# Nanobody variants against a hemerythrin domain protein

The target is a hemerythrin domain-containing protein from Pelagibius, possibly a single domain of it. Its site is mostly helical, with adjoining loops, and mixes charged and aromatic side chains.

Target sequence: MAGVIESLRSDHSRMTKLLDALERQLSSFDEGKPVDFDILDGVIYYCLSYPDLHHHPLEDLVFDRLKLRNPEALAGTKDLREEHEALAIHTRRFAAAIRTVQQDIPVERKSVQEVASEFLSAYRRHIMMEEKLFFPAAQRSLKPEDWSTIAGQLKPIEDPLFERREDERFSALYEDIIAWDQASTA

Starting nanobody: QVQLQESGGGLVQAGGSLRLSCAASGYPVRGLRMAWYRQAPGKEREFVAAIALADITDYADSVKGRFTISRDNAKNTVYLQMNSLKPEDTAVYYCAARPLGSGSGYDYWGQGTQVTVSS

Modelled complex:
Amino acid sequence: MAGVIESLRSDHSRMTKLLDALERQLSSFDEGKPVDFDILDGVIYYCLSYPDLHHHPLEDLVFDRLKLRNPEALAGTKDLREEHEALAIHTRRFAAAIRTVQQDIPVERKSVQEVASEFLSAYRRHIMMEEKLFFPAAQRSLKPEDWSTIAGQLKPIEDPLFERREDERFSALYEDIIAWDQASTA
Amino acid sequence: QVQLQESGGGLVQAGGSLRLSCAASGYPVRGLRMAWYRQAPGKEREFVAAIALADITDYADSVKGRFTISRDNAKNTVYLQMNSLKPEDTAVYYCAARPLGSGSGYDYWGQGTQVTVSS
């Protein structure tokens, strides 16, 4: 039960570190300095792919239970599924801009900077809303039987070897990005 | 240092298929961003496909859906499967590589392999 929110927060901690690494590369881009496109590509890929495996489905289940238990805690909060779709749209727009630069297709620097800024702002605001509002409300409002229901609603993956391979792949990707980021700041 | 050897080129009829190979030595392909470029006579070299970290792939629009890049870490080799070939695909195909996390551009290039698509 407490482990669900701890898991979601751990995911956010890793995602925040990836966004920090990406922001450092975007600062270099803004200054006309060399950019590590493997960091950019890695963070974009992670953001488009990793959350849909586990993170978002779990958040959606928690959100659905919170709506039943304490809908007032969600007053003024957008539907979480709509938020996640909006993030994917921002991420895909940013991905397209970065591909254009990497393929030497002419594009204005300012337009890339604007799409990148929209991506970062949207993602950081979303994580902050979940950390500051959604998770505390869920911890305050959900009861032990709600957490048991959420655990029961998590379906086994049809292919457990596929899930394990994907988890290992994303963990390796995270470690590579962090290492490259550390090397670039040394 | 990384050395790249292309193979698998040749003459093929339009609509046919070829598979190009790029064997790498001196560095594991799992740690490289690898790409295929091509150059037709009188034209600038152009991007075809790349494979990078986590097997993330990228394709030029002109080949998307027809070409597939892949790698075999055990054989230290990258492949380009070319299907539905057109005369416009006629070119010398080059394999290129750089270590992941090293920036942009490609430091290592193969000698190239000729692909000729007859109508």

All structures and outcomes here are a model's predictions, untested in the laboratory. Numbering runs sequentially along each chain and follows no antibody scheme.

The starting nanobody uses all three binding loops, or CDRs. In CDR1, Arg33 forms a salt bridge with target Asp41. In CDR2, Leu53 rests against target Leu173 and Trp180, and Ile56 against target Tyr45. CDR3 meets target Phe37, Asp38 and Trp180. Each variant is made from the running best and compared with it, beginning with this design.

## CDR3 around target Asp38 and Trp180

Q: Binder Gly103 only grazes the target from Val35 to Asp38. What does changing glycine 103 to phenylalanine do?

A: The variant ranks far lower, and the model cannot place it reliably on the target. A large ring may not fit here, or the loop may need a backbone shape that glycine adopts most easily.

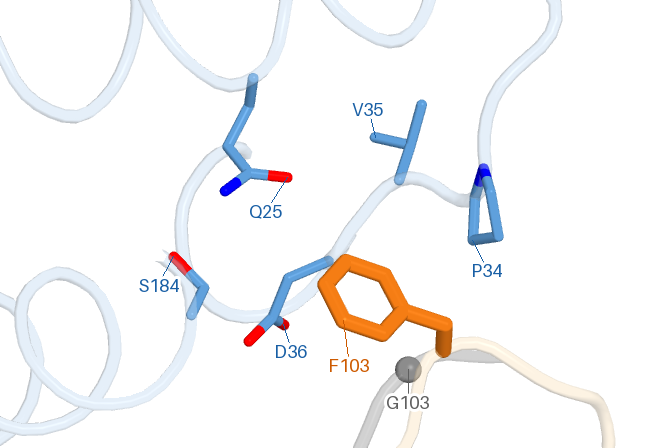
Glycine 103 (gray) to phenylalanine (orange), laid onto the earlier design's pose, with target Gln25, Pro34, Val35, Asp36 and Ser184 in blue. Only one of the repeated predictions is pictured each time, with dashes for its possible hydrogen bonds; some don't hold up in repeat predictions, and the text doesn't count them.

Q: Binder Leu100 lies against target Trp180. How does leucine 100 to asparagine fare?

A: Computed binding goes down sharply, and no dependable pose emerges. A small polar amide is probably a poor replacement for leucine's hydrocarbon surface against the tryptophan ring.

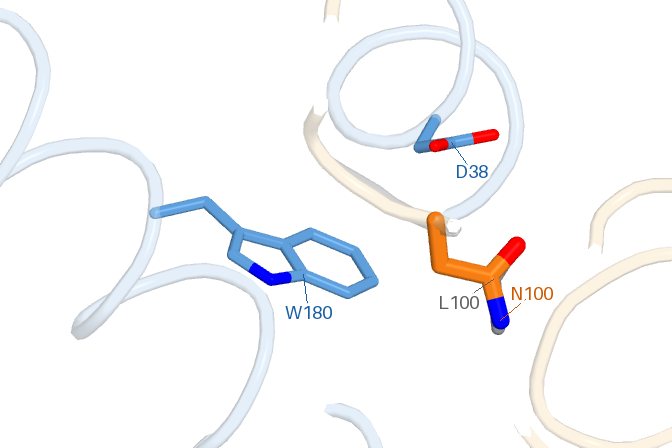
Leucine 100 to asparagine, with target Asp38 and Trp180.

Q: Binder Pro99 makes only glancing contact with target Asp38. What follows from proline 99 to lysine?

A: This substitution is predicted to be beneficial, and the variant becomes the running best. Lys99 also just brushes Asp38, but binder Gly103 gains a backbone-to-backbone hydrogen bond with target Phe37. Removing proline's rigid ring may let the loop settle better, and a positive charge may suit this acidic region.

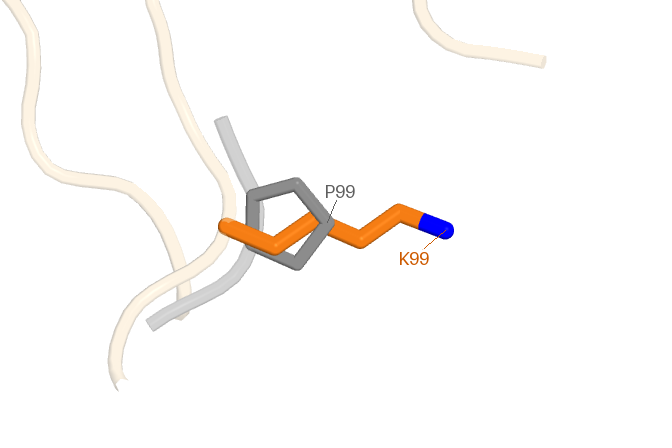
Proline 99 to lysine, with no target residue near enough to draw.

Q: With Lys99 carried forward, binder Leu100 touches target Asp38 as well as Trp180. What about leucine 100 to proline?

A: By the model, the variant is much less likely to bind, and its placement is uncertain. Proline has a shorter reach and restricts the backbone, so it could both give up the Trp180 contact and distort CDR3.

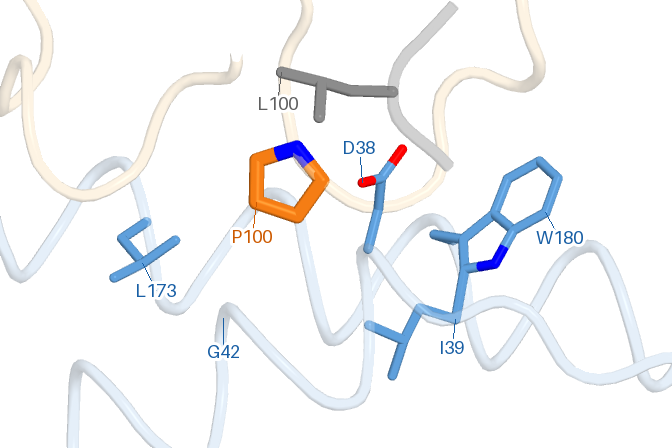
Leucine 100 to proline, with target Asp38, Ile39, Gly42, Leu173 and Trp180.

## Polar contacts of CDR2 and CDR3

Q: Binder Asp58, in CDR2, sits against target Arg99 and Gln103 and hydrogen-bonds to the latter. What is the effect of aspartate 58 to glutamate?

A: It comes out far behind in the prediction. Glu58 only skims those two residues, and the hydrogen bond from binder framework Tyr37 to target Asp104 also disappears. Since the charge is unchanged, the longer side chain probably puts the carboxylate out of position.

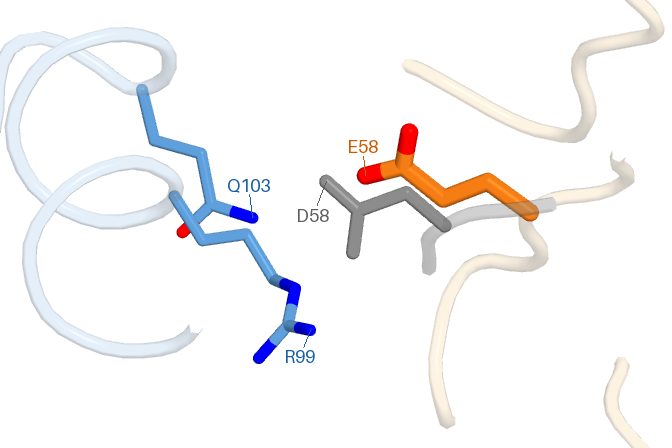
Aspartate 58 to glutamate, with target Arg99 and Gln103.

Q: The backbone of binder Gly101, in CDR3, hydrogen-bonds to target Asp38. How does glycine 101 to leucine compare?

A: The substitution is predicted to be strongly deleterious, leaving no trustworthy arrangement of the complex. A backbone hydrogen bond needs a close approach, which leucine may prevent through its bulk or by reshaping the loop.

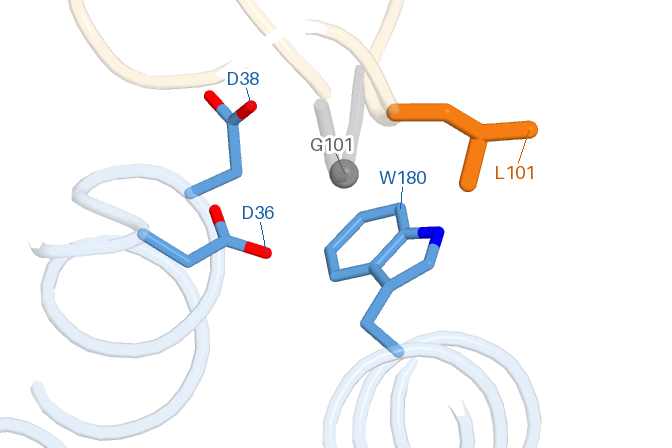
Glycine 101 to leucine, laid onto the earlier pose, with target Asp36, Asp38 and Trp180.

Q: Binder Arg98, also in CDR3, forms a salt bridge with target Asp38 and a hydrogen bond with target Gln102. What does arginine 98 to tyrosine do?

A: It ranks far below the running best, and the model settles on no clear pose. Tyrosine can hydrogen-bond but has no positive charge, so losing the pairing with Asp38 is a likely cause.

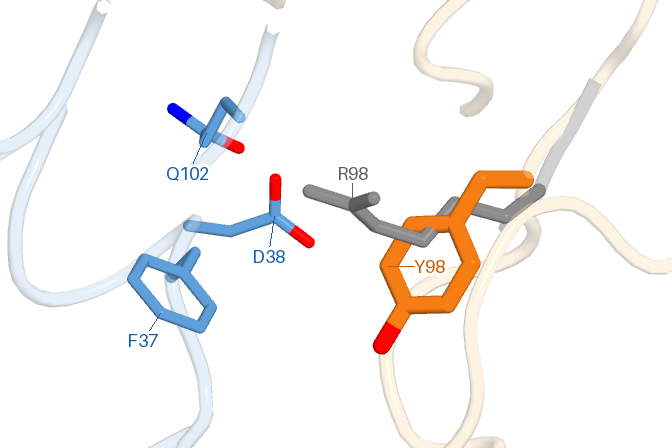
Arginine 98 to tyrosine, overlaid on the earlier pose, with target Phe37, Asp38 and Gln102.

Q: Binder Ala54, in CDR2, rests on target Tyr45, while its backbone hydrogen-bonds to target Arg169. What happens with alanine 54 to serine?

A: Computed binding drops steeply, with no reliable pose from which to read contacts. Serine adds only a hydroxyl, but that group may be costly to bury beside the tyrosine ring without a hydrogen-bond partner.

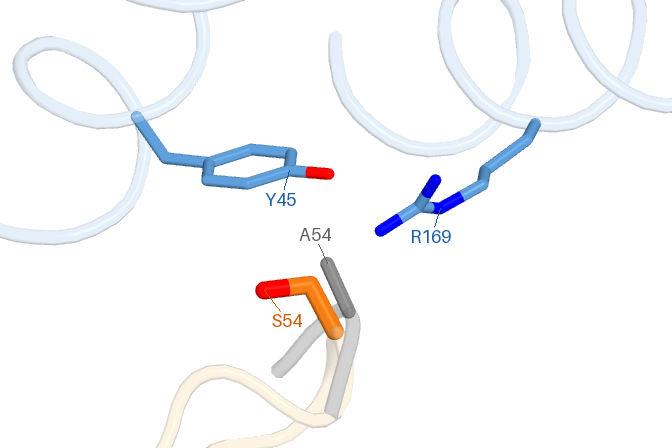
Alanine 54 to serine, laid onto the earlier pose, with target Tyr45 and Arg169.

## CDR3 against the target's aromatic rings

Q: Binder Leu100 contacts target Trp180 and the acidic Asp38. How does leucine 100 to arginine fare?

A: The variant falls far behind in the prediction and cannot be positioned with confidence. Arginine could in principle pair with Asp38, but a long, charged side chain seems ill suited to the space beside Trp180.

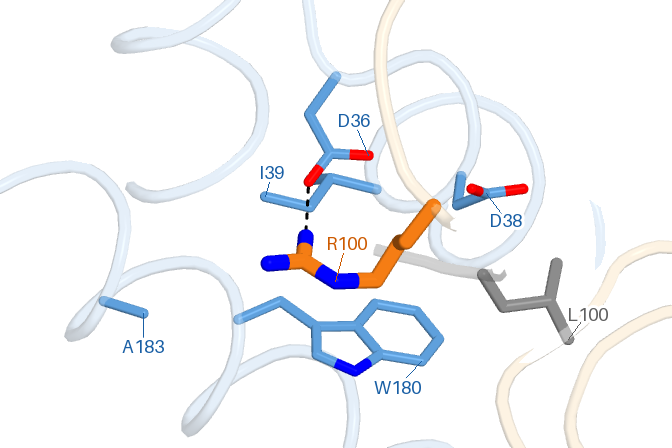
Leucine 100 to arginine, with target Asp36, Asp38, Ile39, Trp180 and Ala183.

Q: At the same contact with target Asp38 and Trp180, what does binder leucine 100 to isoleucine do?

A: Binding becomes much less likely, by the model, and the pose is unresolved. Isoleucine matches leucine in size and nonpolar character but branches closer to the backbone. This suggests that the position depends on shape as well as hydrophobicity.

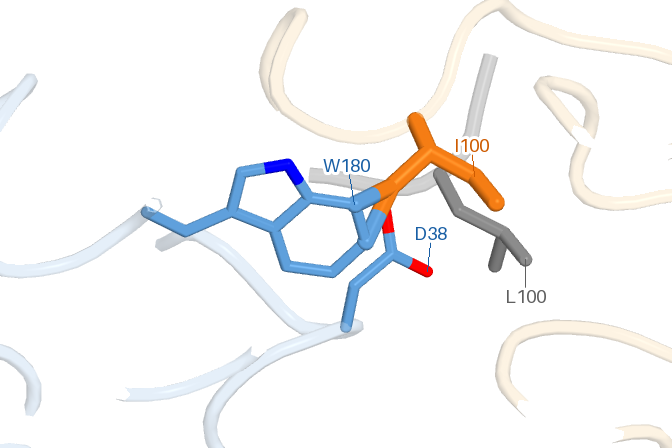
Leucine 100 to isoleucine, with target Asp38 and Trp180.

Q: Binder Ser104 leans on target Phe37. What comes of serine 104 to asparagine?

A: The predicted effect is strongly deleterious, and the model finds no convincing placement. Both side chains are polar, so the larger amide may simply crowd the spot where CDR3 passes Phe37.

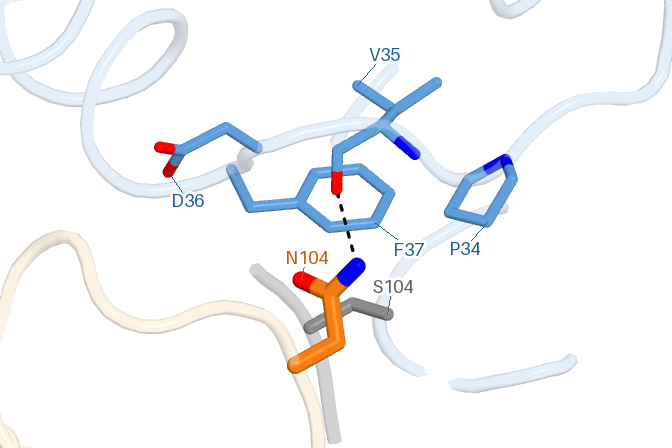
Serine 104 to asparagine, with target Pro34, Val35, Asp36 and Phe37.

## The edge of CDR2 and the base of CDR1

Q: Binder Asp58 touches target Arg99 and hydrogen-bonds to target Gln103. How does aspartate 58 to threonine compare?

A: It ranks much lower, with no well-defined complex. Threonine is neutral and branches near the backbone, so it probably cannot reproduce aspartate's hydrogen bond or its charge beside Arg99.

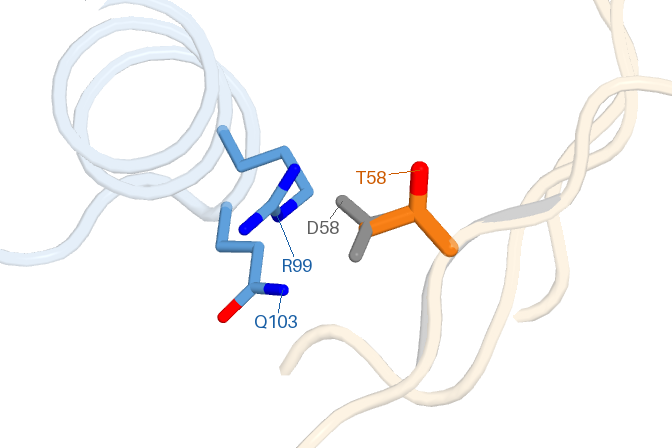
Aspartate 58 to threonine, overlaid on the earlier pose, with target Arg99 and Gln103.

Q: Binder Met34, in CDR1, has no consistent contact with the target. What does methionine 34 to threonine do?

A: The variant comes out ahead in the prediction and becomes the running best, carrying both Thr34 and Lys99. Thr34 makes no lasting target contact either, so the contacts do not explain the gain. This position usually points into a nanobody's core, where it might influence how CDR1 sits.

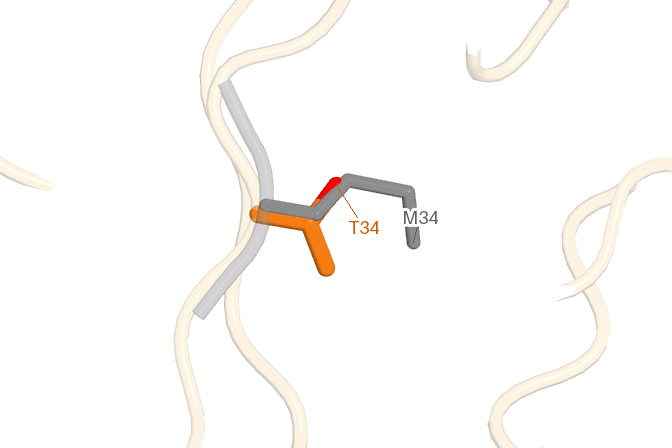
Methionine 34 to threonine, with no target residue close enough to show.

## Contacts with target Trp180 and Gln103

Q: With Thr34 in place, binder Leu100 still lies against target Trp180. How does leucine 100 to proline fare in this background?

A: Computed binding again goes down by a wide margin, and no secure pose results. Thr34 apparently does not compensate for proline's short reach and constrained backbone.

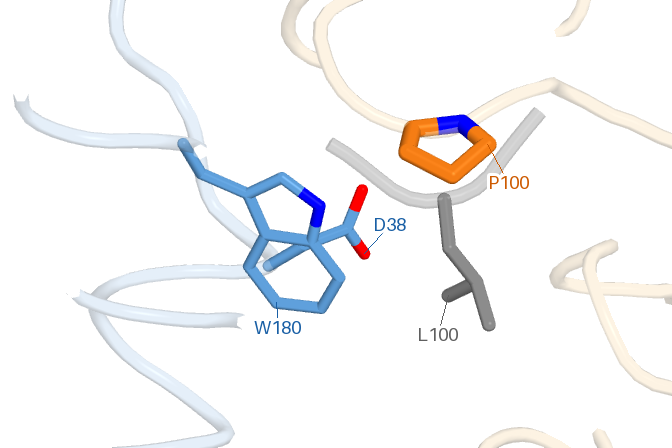
Leucine 100 to proline, laid onto the earlier pose, with target Asp38 and Trp180.

Q: In the same running best, what does binder leucine 100 to isoleucine do at the contact with target Trp180?

A: This variant ranks far lower, and its position on the target is uncertain. The same result in two backgrounds supports the inference that leucine's particular shape matters.

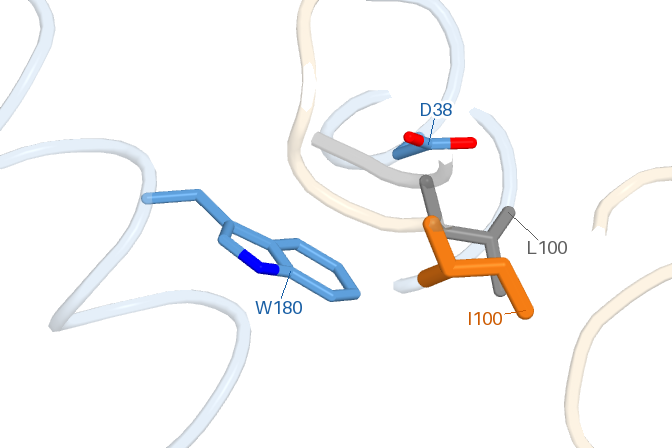
Leucine 100 to isoleucine, shown beside target Asp38 and Trp180.

Q: Binder Asp58 retains its contact with target Arg99 and its hydrogen bond to target Gln103. What follows from aspartate 58 to serine?

A: The model finds this variant far less likely to bind. Ser58 has no persistent target contact, and hydrogen bonds vanish from binder Tyr37, Tyr59 and Arg98 to target Asp104, Gln103 and Gln102, respectively. Binder Leu53 does gain contact with target Trp180. Serine seems unable to hold this edge of the interface, perhaps letting the nanobody shift.

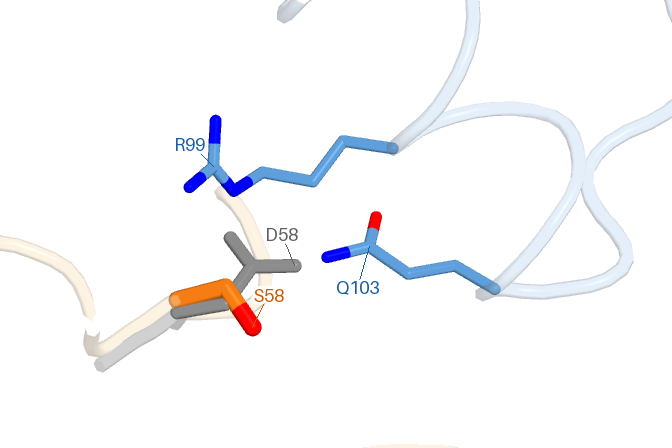
Aspartate 58 to serine, with target Arg99 and Gln103.

## The whole interface

The best design overall combines proline 99 to lysine with methionine 34 to threonine. It ranks far higher than the start, and its predicted interface is moderately confident.

Final nanobody: QVQLQESGGGLVQAGGSLRLSCAASGYPVRGLRTAWYRQAPGKEREFVAAIALADITDYADSVKGRFTISRDNAKNTVYLQMNSLKPEDTAVYYCAARKLGSGSGYDYWGQGTQVTVSS

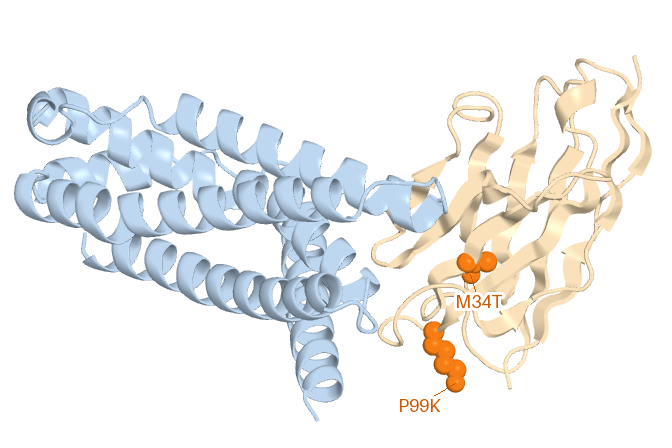
The final complex, with the target pale blue, the binder pale orange, and the substituted Thr34 and Lys99 side chains as orange spheres.

The predictions favor a binder that meets target Asp41 and Asp38 with arginines at positions 33 and 98. They favor closely fitting nonpolar groups on the target's rings: Leu100 on Trp180, and Ala54 and Ile56 on Tyr45. Beside target Arg99 and Gln103, binder position 58 appears to need both the length and the charge of aspartate. Binder Phe47 and the Tyr59 backbone also engage Gln103, while binder Tyr37 hydrogen-bonds to target Asp104.

In CDR3, the model prefers small residues along target Phe37 and Asp38, namely Gly101, Gly103 and Ser104. It also prefers lysine over proline at 99, as it does threonine over methionine at CDR1 position 34, both with little or no direct contact. The changes to avoid, by these predictions, are added bulk at the small CDR3 positions, loss of the charge at 98, and even conservative substitutions at 54, 58 and 100.